Client: My target is a plasmid stabilization protein from an unclassified Devosia: MRLLWTDAALADLRRFYAFLAPVNRNAAKRSVAAIRAAVGKAIERPRIGERVEDVRGREVRKLYVDQFELRYEVTPDCIRVLRVWHMREER

My starting design is a 94-residue minibinder: QSELTKVQMLQLDFLFVEDGFLDEGGDVDEKEAREDAEEFISEAREAGFDKLADMVEKAYETFMRGNKGPIIKKQLDEIEKELDKLAKEAKKNQ

Backbone model:
Amino acid sequence: MRLLWTDAALADLRRFYAFLAPVNRNAAKRSVAAIRAAVGKAIERPRIGERVEDVRGREVRKLYVDQFELRYEVTPDCIRVLRVWHMREER
Amino acid sequence: QSELTKVQMLQLDFLFVEDGFLDEGGDVDEKEAREDAEEFISEAREAGFDKLADMVEKAYETFMRGNKGPIIKKQLDEIEKELDKLAKEAKKNQ
């Protein structure tokens, strides 16, 4: 199973890192590492994430990592990371 | 792991290297920046990207001489362009 990142997903991570690193570099680094580790688990177990409804013709899943929602597509031969979104703090 | 995947992992690791050399937040020390750079260089050479590794080594030498500012920022911009080039090439060869 191959791993690919969309340009949007890479830009999401770059934008997040640029926002947080000046304020808390260690937290920013840990978050990127956690997202990469979660992607690694999805390669081993593609359906570990929760299925996203209403994505016509595509198997899209979401996985929560710390304060982030990771969205990825499962195809027969790859895991494609689509987006990485920062979640608002849960109250 | 495909060649594109290797390049994308280096693109992610470069976030740490770039931040360490620029130290915009003021909370990075030289030991941490050195370790991030050395790890990147090792990974780049292991993946066969010697030009990329050489470019980061040169920027690392600039950083170690205490040159924070336009010179190192230009070197980092060049490294990012090389990473983008490698990703584009890897996409074509898929």

How does it sit?

Consultant: Mainly along its first helix. Binder Gln8, Leu12, Leu15 and Phe16 cover a stretch including target Trp5, Leu10 and Tyr17, while acidic side chains meet target Arg14, Arg25, Lys29 and Arg36. Every structure and binding outcome here is computed, not measured.

Client: Consider serine 2 to aspartate with isoleucine 72 to methionine. Neither original residue steadily touches the target. Does this raise, lower or preserve binding?

Consultant: Raises it, by prediction, making this the running best. Asp2 forms a salt bridge with target Arg2, while Met72 makes no steady contact. The bridge is the likelier cause, though neither swap is isolated.

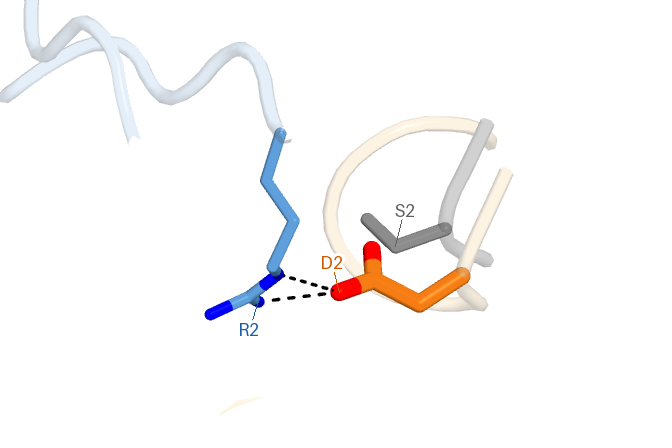
Serine 2 to aspartate near target Arg2, with the old side chain gray, the new orange and target residues blue. Only one of the repeated predictions is pictured each time, with dashes for its possible hydrogen bonds; a bond that most other predictions lack is treated as absent in the text.

Client: Binder Thr5 hydrogen-bonds to the backbone of target Leu3. Would threonine 5 to lysine hurt?

Consultant: Yes, it's predicted to hurt. Lysine finds no steady partner, and binder Asp2 loses its bridge. Threonine's short reach to that backbone probably anchors this end of the helix.

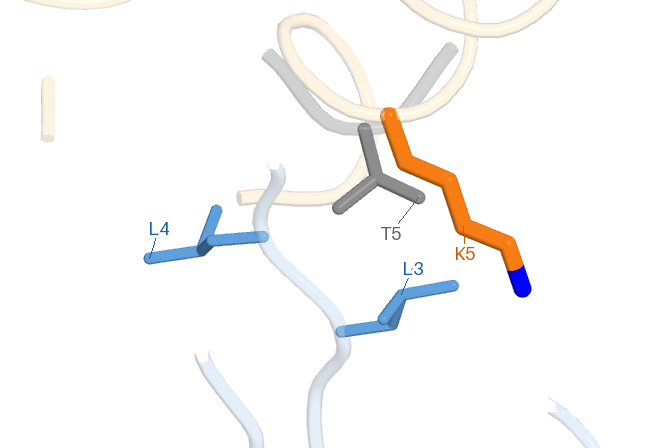
Threonine 5 to lysine near target Leu3 and Leu4.

Client: Binder Leu4 touches target Leu4, and binder Leu15 lies against target Arg14 and Tyr17. For leucine 4 to isoleucine with leucine 15 to phenylalanine, which way does binding move?

Consultant: Downward: predicted binding deteriorates. Both keep their partners and Phe15 adds target Leu13, so the contacts don't explain the loss or single out either swap.

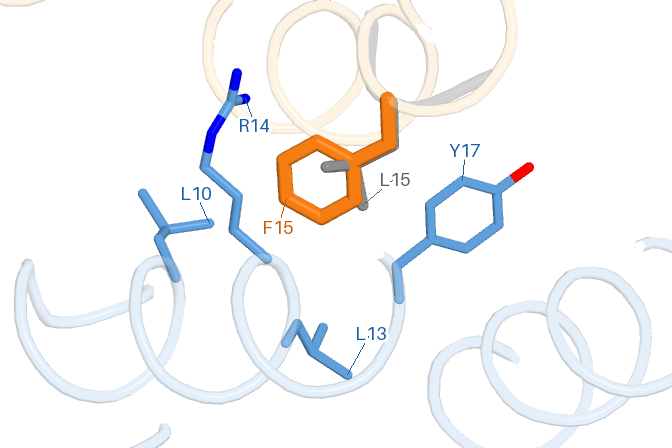
Leucine 15 to phenylalanine near target Leu13, Arg14 and Tyr17.

Client: Binder Thr5 has that backbone bond, and Met9 rests on target Trp5. Does threonine 5 to valine with methionine 9 to phenylalanine bind more tightly or loosely than the running best?

Consultant: Far more loosely, by prediction. Both new residues touch target Leu3, Phe9 also meets target Arg36, and binder Gln1 replaces Asp2 at target Arg2. Losing threonine's hydroxyl plausibly contributes, but phenylalanine may share the blame.

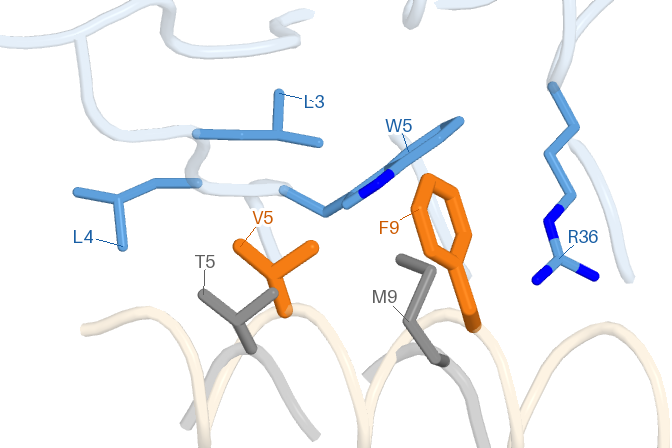
Threonine 5 to valine and methionine 9 to phenylalanine near target Leu3, Trp5 and Arg36.

Client: Consider leucine 15 to proline, at the contact with target Arg14 and Tyr17. What happens to binding?

Consultant: It is predicted to drop. Pro15 keeps only target Tyr17 and, lacking a backbone amide hydrogen, probably strains the helix.

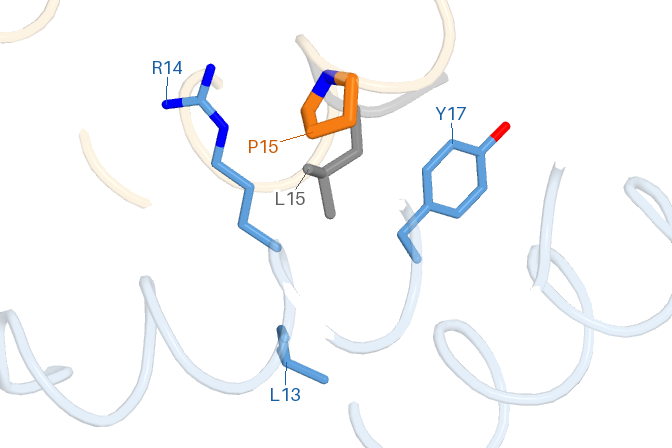
Leucine 15 to proline near target Leu13, Arg14 and Tyr17.

Client: At that same contact, would leucine 15 to tryptophan hurt?

Consultant: Yes, it's predicted to hurt badly. Trp15 adds target Leu13, but binder Leu12 loses target Trp5. The bulky ring may disturb the neighboring packing.

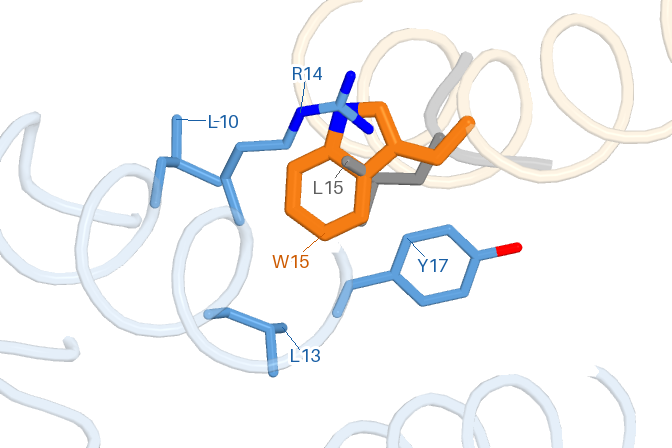
Leucine 15 to tryptophan near target Leu13, Arg14 and Tyr17.

Client: Binder Gln8 touches target Trp5 and Leu10 and hydrogen-bonds to that tryptophan's backbone. Which direction for glutamine 8 to arginine?

Consultant: Downward, in the prediction. Arg8 keeps those contacts and adds a salt bridge to target Asp7, so the cause is unclear. An extra bridge doesn't guarantee a gain.

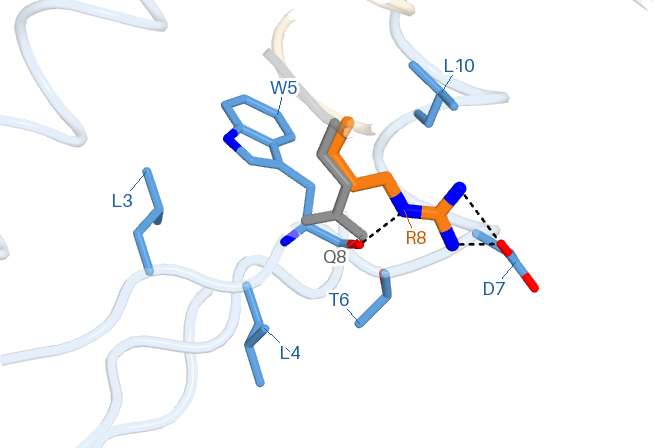
Glutamine 8 to arginine near target Trp5, Asp7 and Leu10.

Client: Binder Leu12 nestles among target Trp5, Leu10 and Arg36. Is binding tighter or looser with leucine 12 to alanine?

Consultant: Much looser, as modelled. Ala12 only grazes target Leu13, and binder Asp2 loses its bridge. A methyl group presumably cannot fill this largely hydrophobic patch.

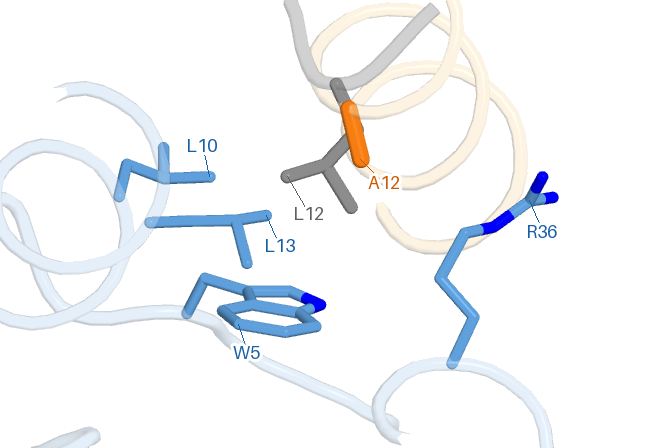
Leucine 12 to alanine near target Trp5, Leu10, Leu13 and Arg36.

Client: Binder Asp13 and Glu80 form salt bridges with target Arg36 and Arg14, respectively. Consider aspartate 13 to tyrosine with glutamate 80 to tyrosine. Is binding raised, lowered or preserved?

Consultant: Sharply lowered, by prediction. Each tyrosine lies against its arginine, and Tyr13 also makes a hydrogen bond, but both bridges vanish. Lost charge pairing is the likely cost, with each swap's share unknown.

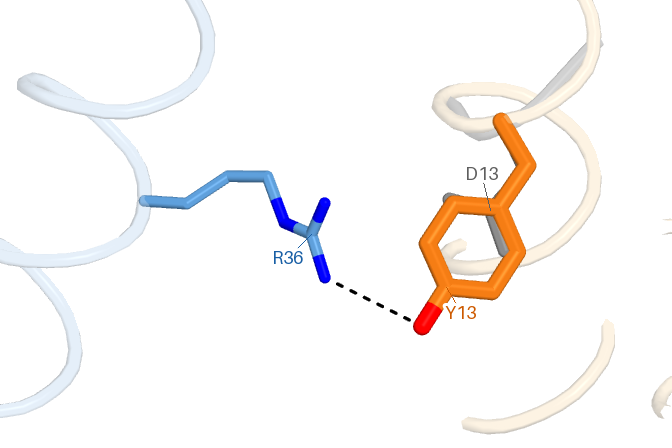
Aspartate 13 to tyrosine near target Arg36.

Client: Binder Val28, in a loop, leans on target Arg25. Would valine 28 to lysine hurt?

Consultant: No real effect is predicted, and valine stays. Lys28 hardly reaches that arginine, while binder Asp27 gains a backbone hydrogen bond to it. The loop seems able to adjust.

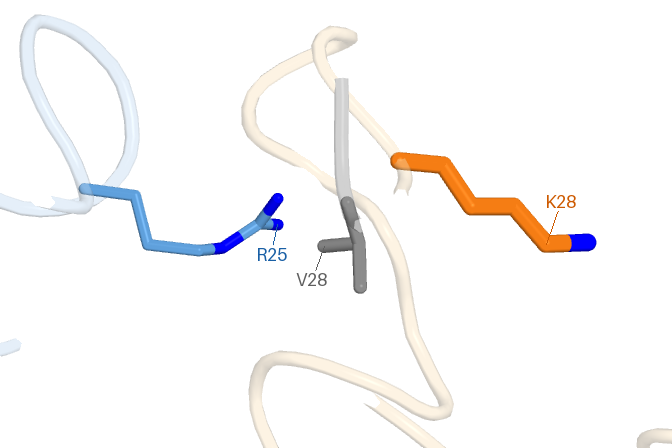
Valine 28 to lysine near target Arg25.

Client: Binder Asp19 touches and hydrogen-bonds to target Tyr17, and bridges to target Arg25. Which direction for aspartate 19 to phenylalanine?

Consultant: No clear predicted change, so aspartate stays. Phe19 spreads over target Tyr17, Ala18 and Ala21, while binder Phe16 and Asp36 pick up target Arg25. These gains may offset the lost polar bonds.

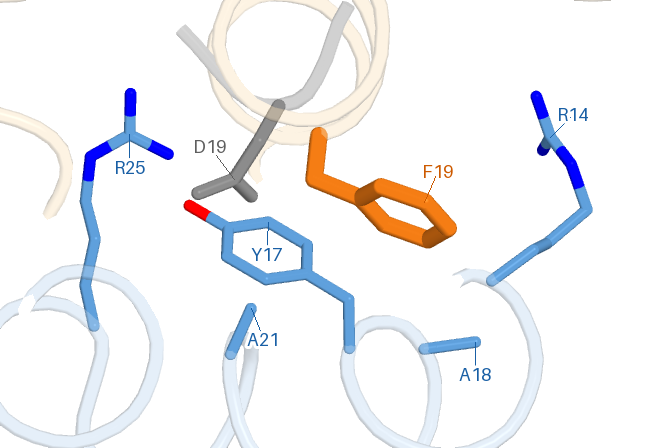
Aspartate 19 to phenylalanine near target Tyr17, Ala18, Ala21 and Arg25.

Client: From the same starting contacts, does aspartate 19 to tyrosine bind more tightly or loosely than the running best?

Consultant: More loosely, by prediction. Its contacts match phenylalanine's, so they don't explain the difference. Perhaps the added hydroxyl is poorly accommodated.

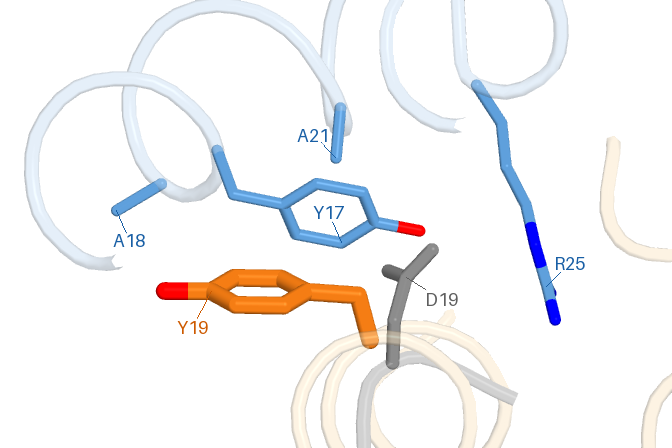
Aspartate 19 to tyrosine near target Tyr17, Ala18, Ala21 and Arg25.

Client: Consider methionine 9 to aspartate, where methionine rests on target Trp5. Does it raise, lower or preserve binding?

Consultant: Raises it, as computed, so it joins Asp2 and Met72 in the running best. Asp9 leaves the tryptophan and forms a salt bridge with target Arg36. That arginine apparently welcomes a second acid beside binder Asp13.

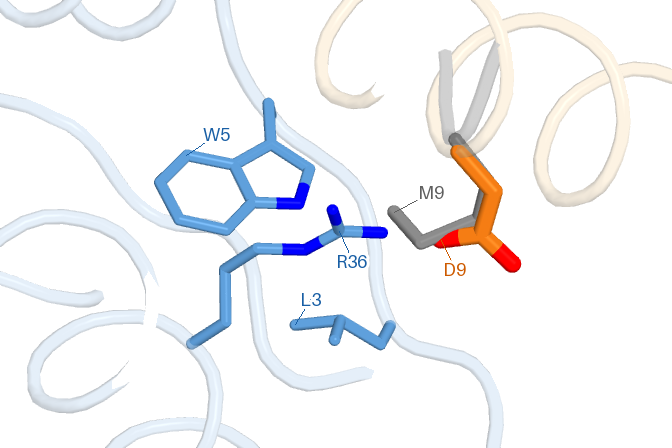
Methionine 9 to aspartate near target Trp5 and Arg36.

Client: Binder Glu18 has no lasting target contact. Would glutamate 18 to proline hurt?

Consultant: Yes, it's expected to. Pro18 has no steady partner either, but contacts around target Tyr17 and Arg25 rearrange. Proline probably distorts the helix carrying the interface.

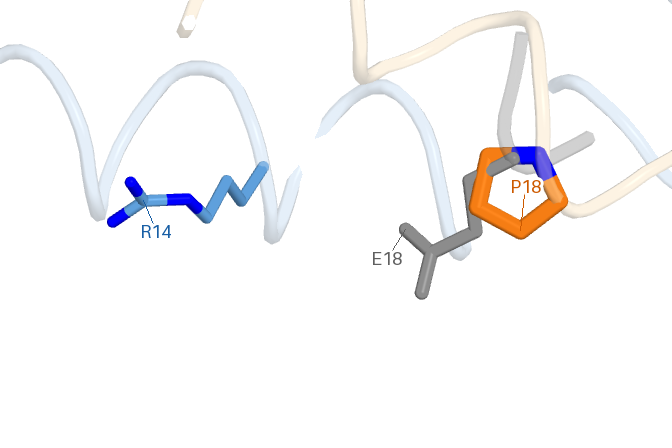
Glutamate 18 to proline near target Arg14.

Client: In the running best, Leu15 touches target Arg14 and Asp27 bridges to target Arg25. Which direction for leucine 15 to valine with aspartate 27 to glutamate?

Consultant: Downward: modelled binding weakens. Val15 touches target Arg14 and Tyr17, but Glu27 merely brushes target Ala21 and Val23. Binder positions 27 and 80 lose their bridges, though Glu32 gains one. Those losses, or valine's poorer fit to helices, could be responsible.

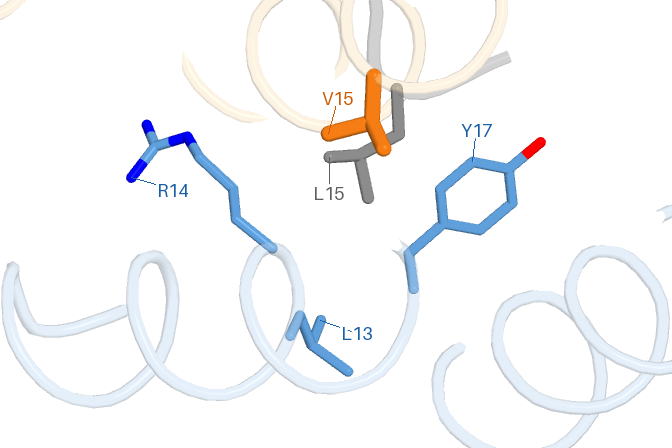
Leucine 15 to valine near target Leu13, Arg14 and Tyr17.

Client: Neither binder Phe14 nor Glu18 steadily contacts the target. Is binding tighter or looser with phenylalanine 14 to tyrosine and glutamate 18 to aspartate?

Consultant: Neither; it's predicted to bind about as well, and the pair isn't kept. Both new residues stay off the target, which probably explains the tolerance.

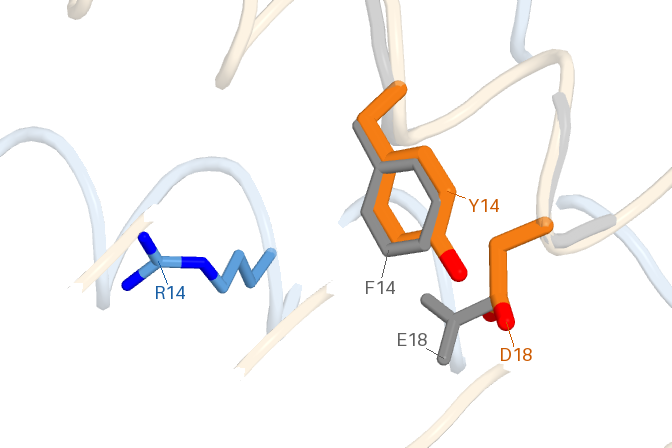
Phenylalanine 14 to tyrosine and glutamate 18 to aspartate near target Arg14.

Client: Which design comes out best overall?

Consultant: The one carrying serine 2 to aspartate, methionine 9 to aspartate and isoleucine 72 to methionine. It is predicted to bind better than the start, with a confidently modelled interface: QDELTKVQDLQLDFLFVEDGFLDEGGDVDEKEAREDAEEFISEAREAGFDKLADMVEKAYETFMRGNKGPIMKKQLDEIEKELDKLAKEAKKNQ

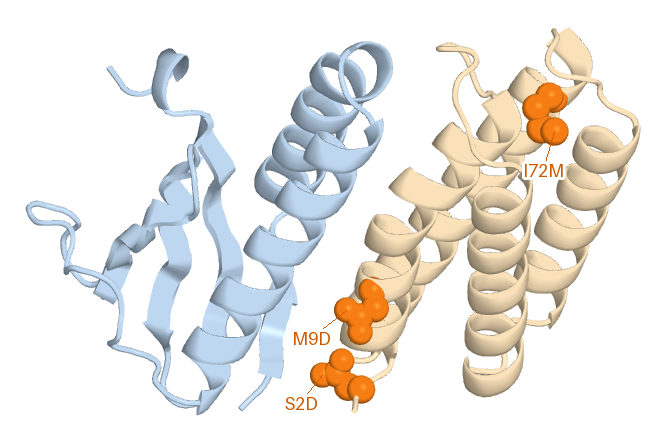
The final complex, target pale blue and binder pale orange, with side chains changed from the start as orange spheres.

Client: What does this target want from a binder?

Consultant: The predictions favor an unbroken first helix, with leucines at binder positions 12 and 15 for packing, and Thr5 and Gln8 hydrogen-bonding to the target's strand backbone. Binder Phe16 covers target Tyr17, Lys29 and Val32, though no swap probes it.

Around that core they favor acids facing target arginines: binder Asp9 most clearly, with Asp2, Asp13 and Glu80 supported only by paired swaps. Binder position 28 tolerates lysine, and position 19 accepts phenylalanine but not tyrosine. They argue against proline in the first helix, alanine at 12, large rings at 15, and a positive charge at 5 or 8.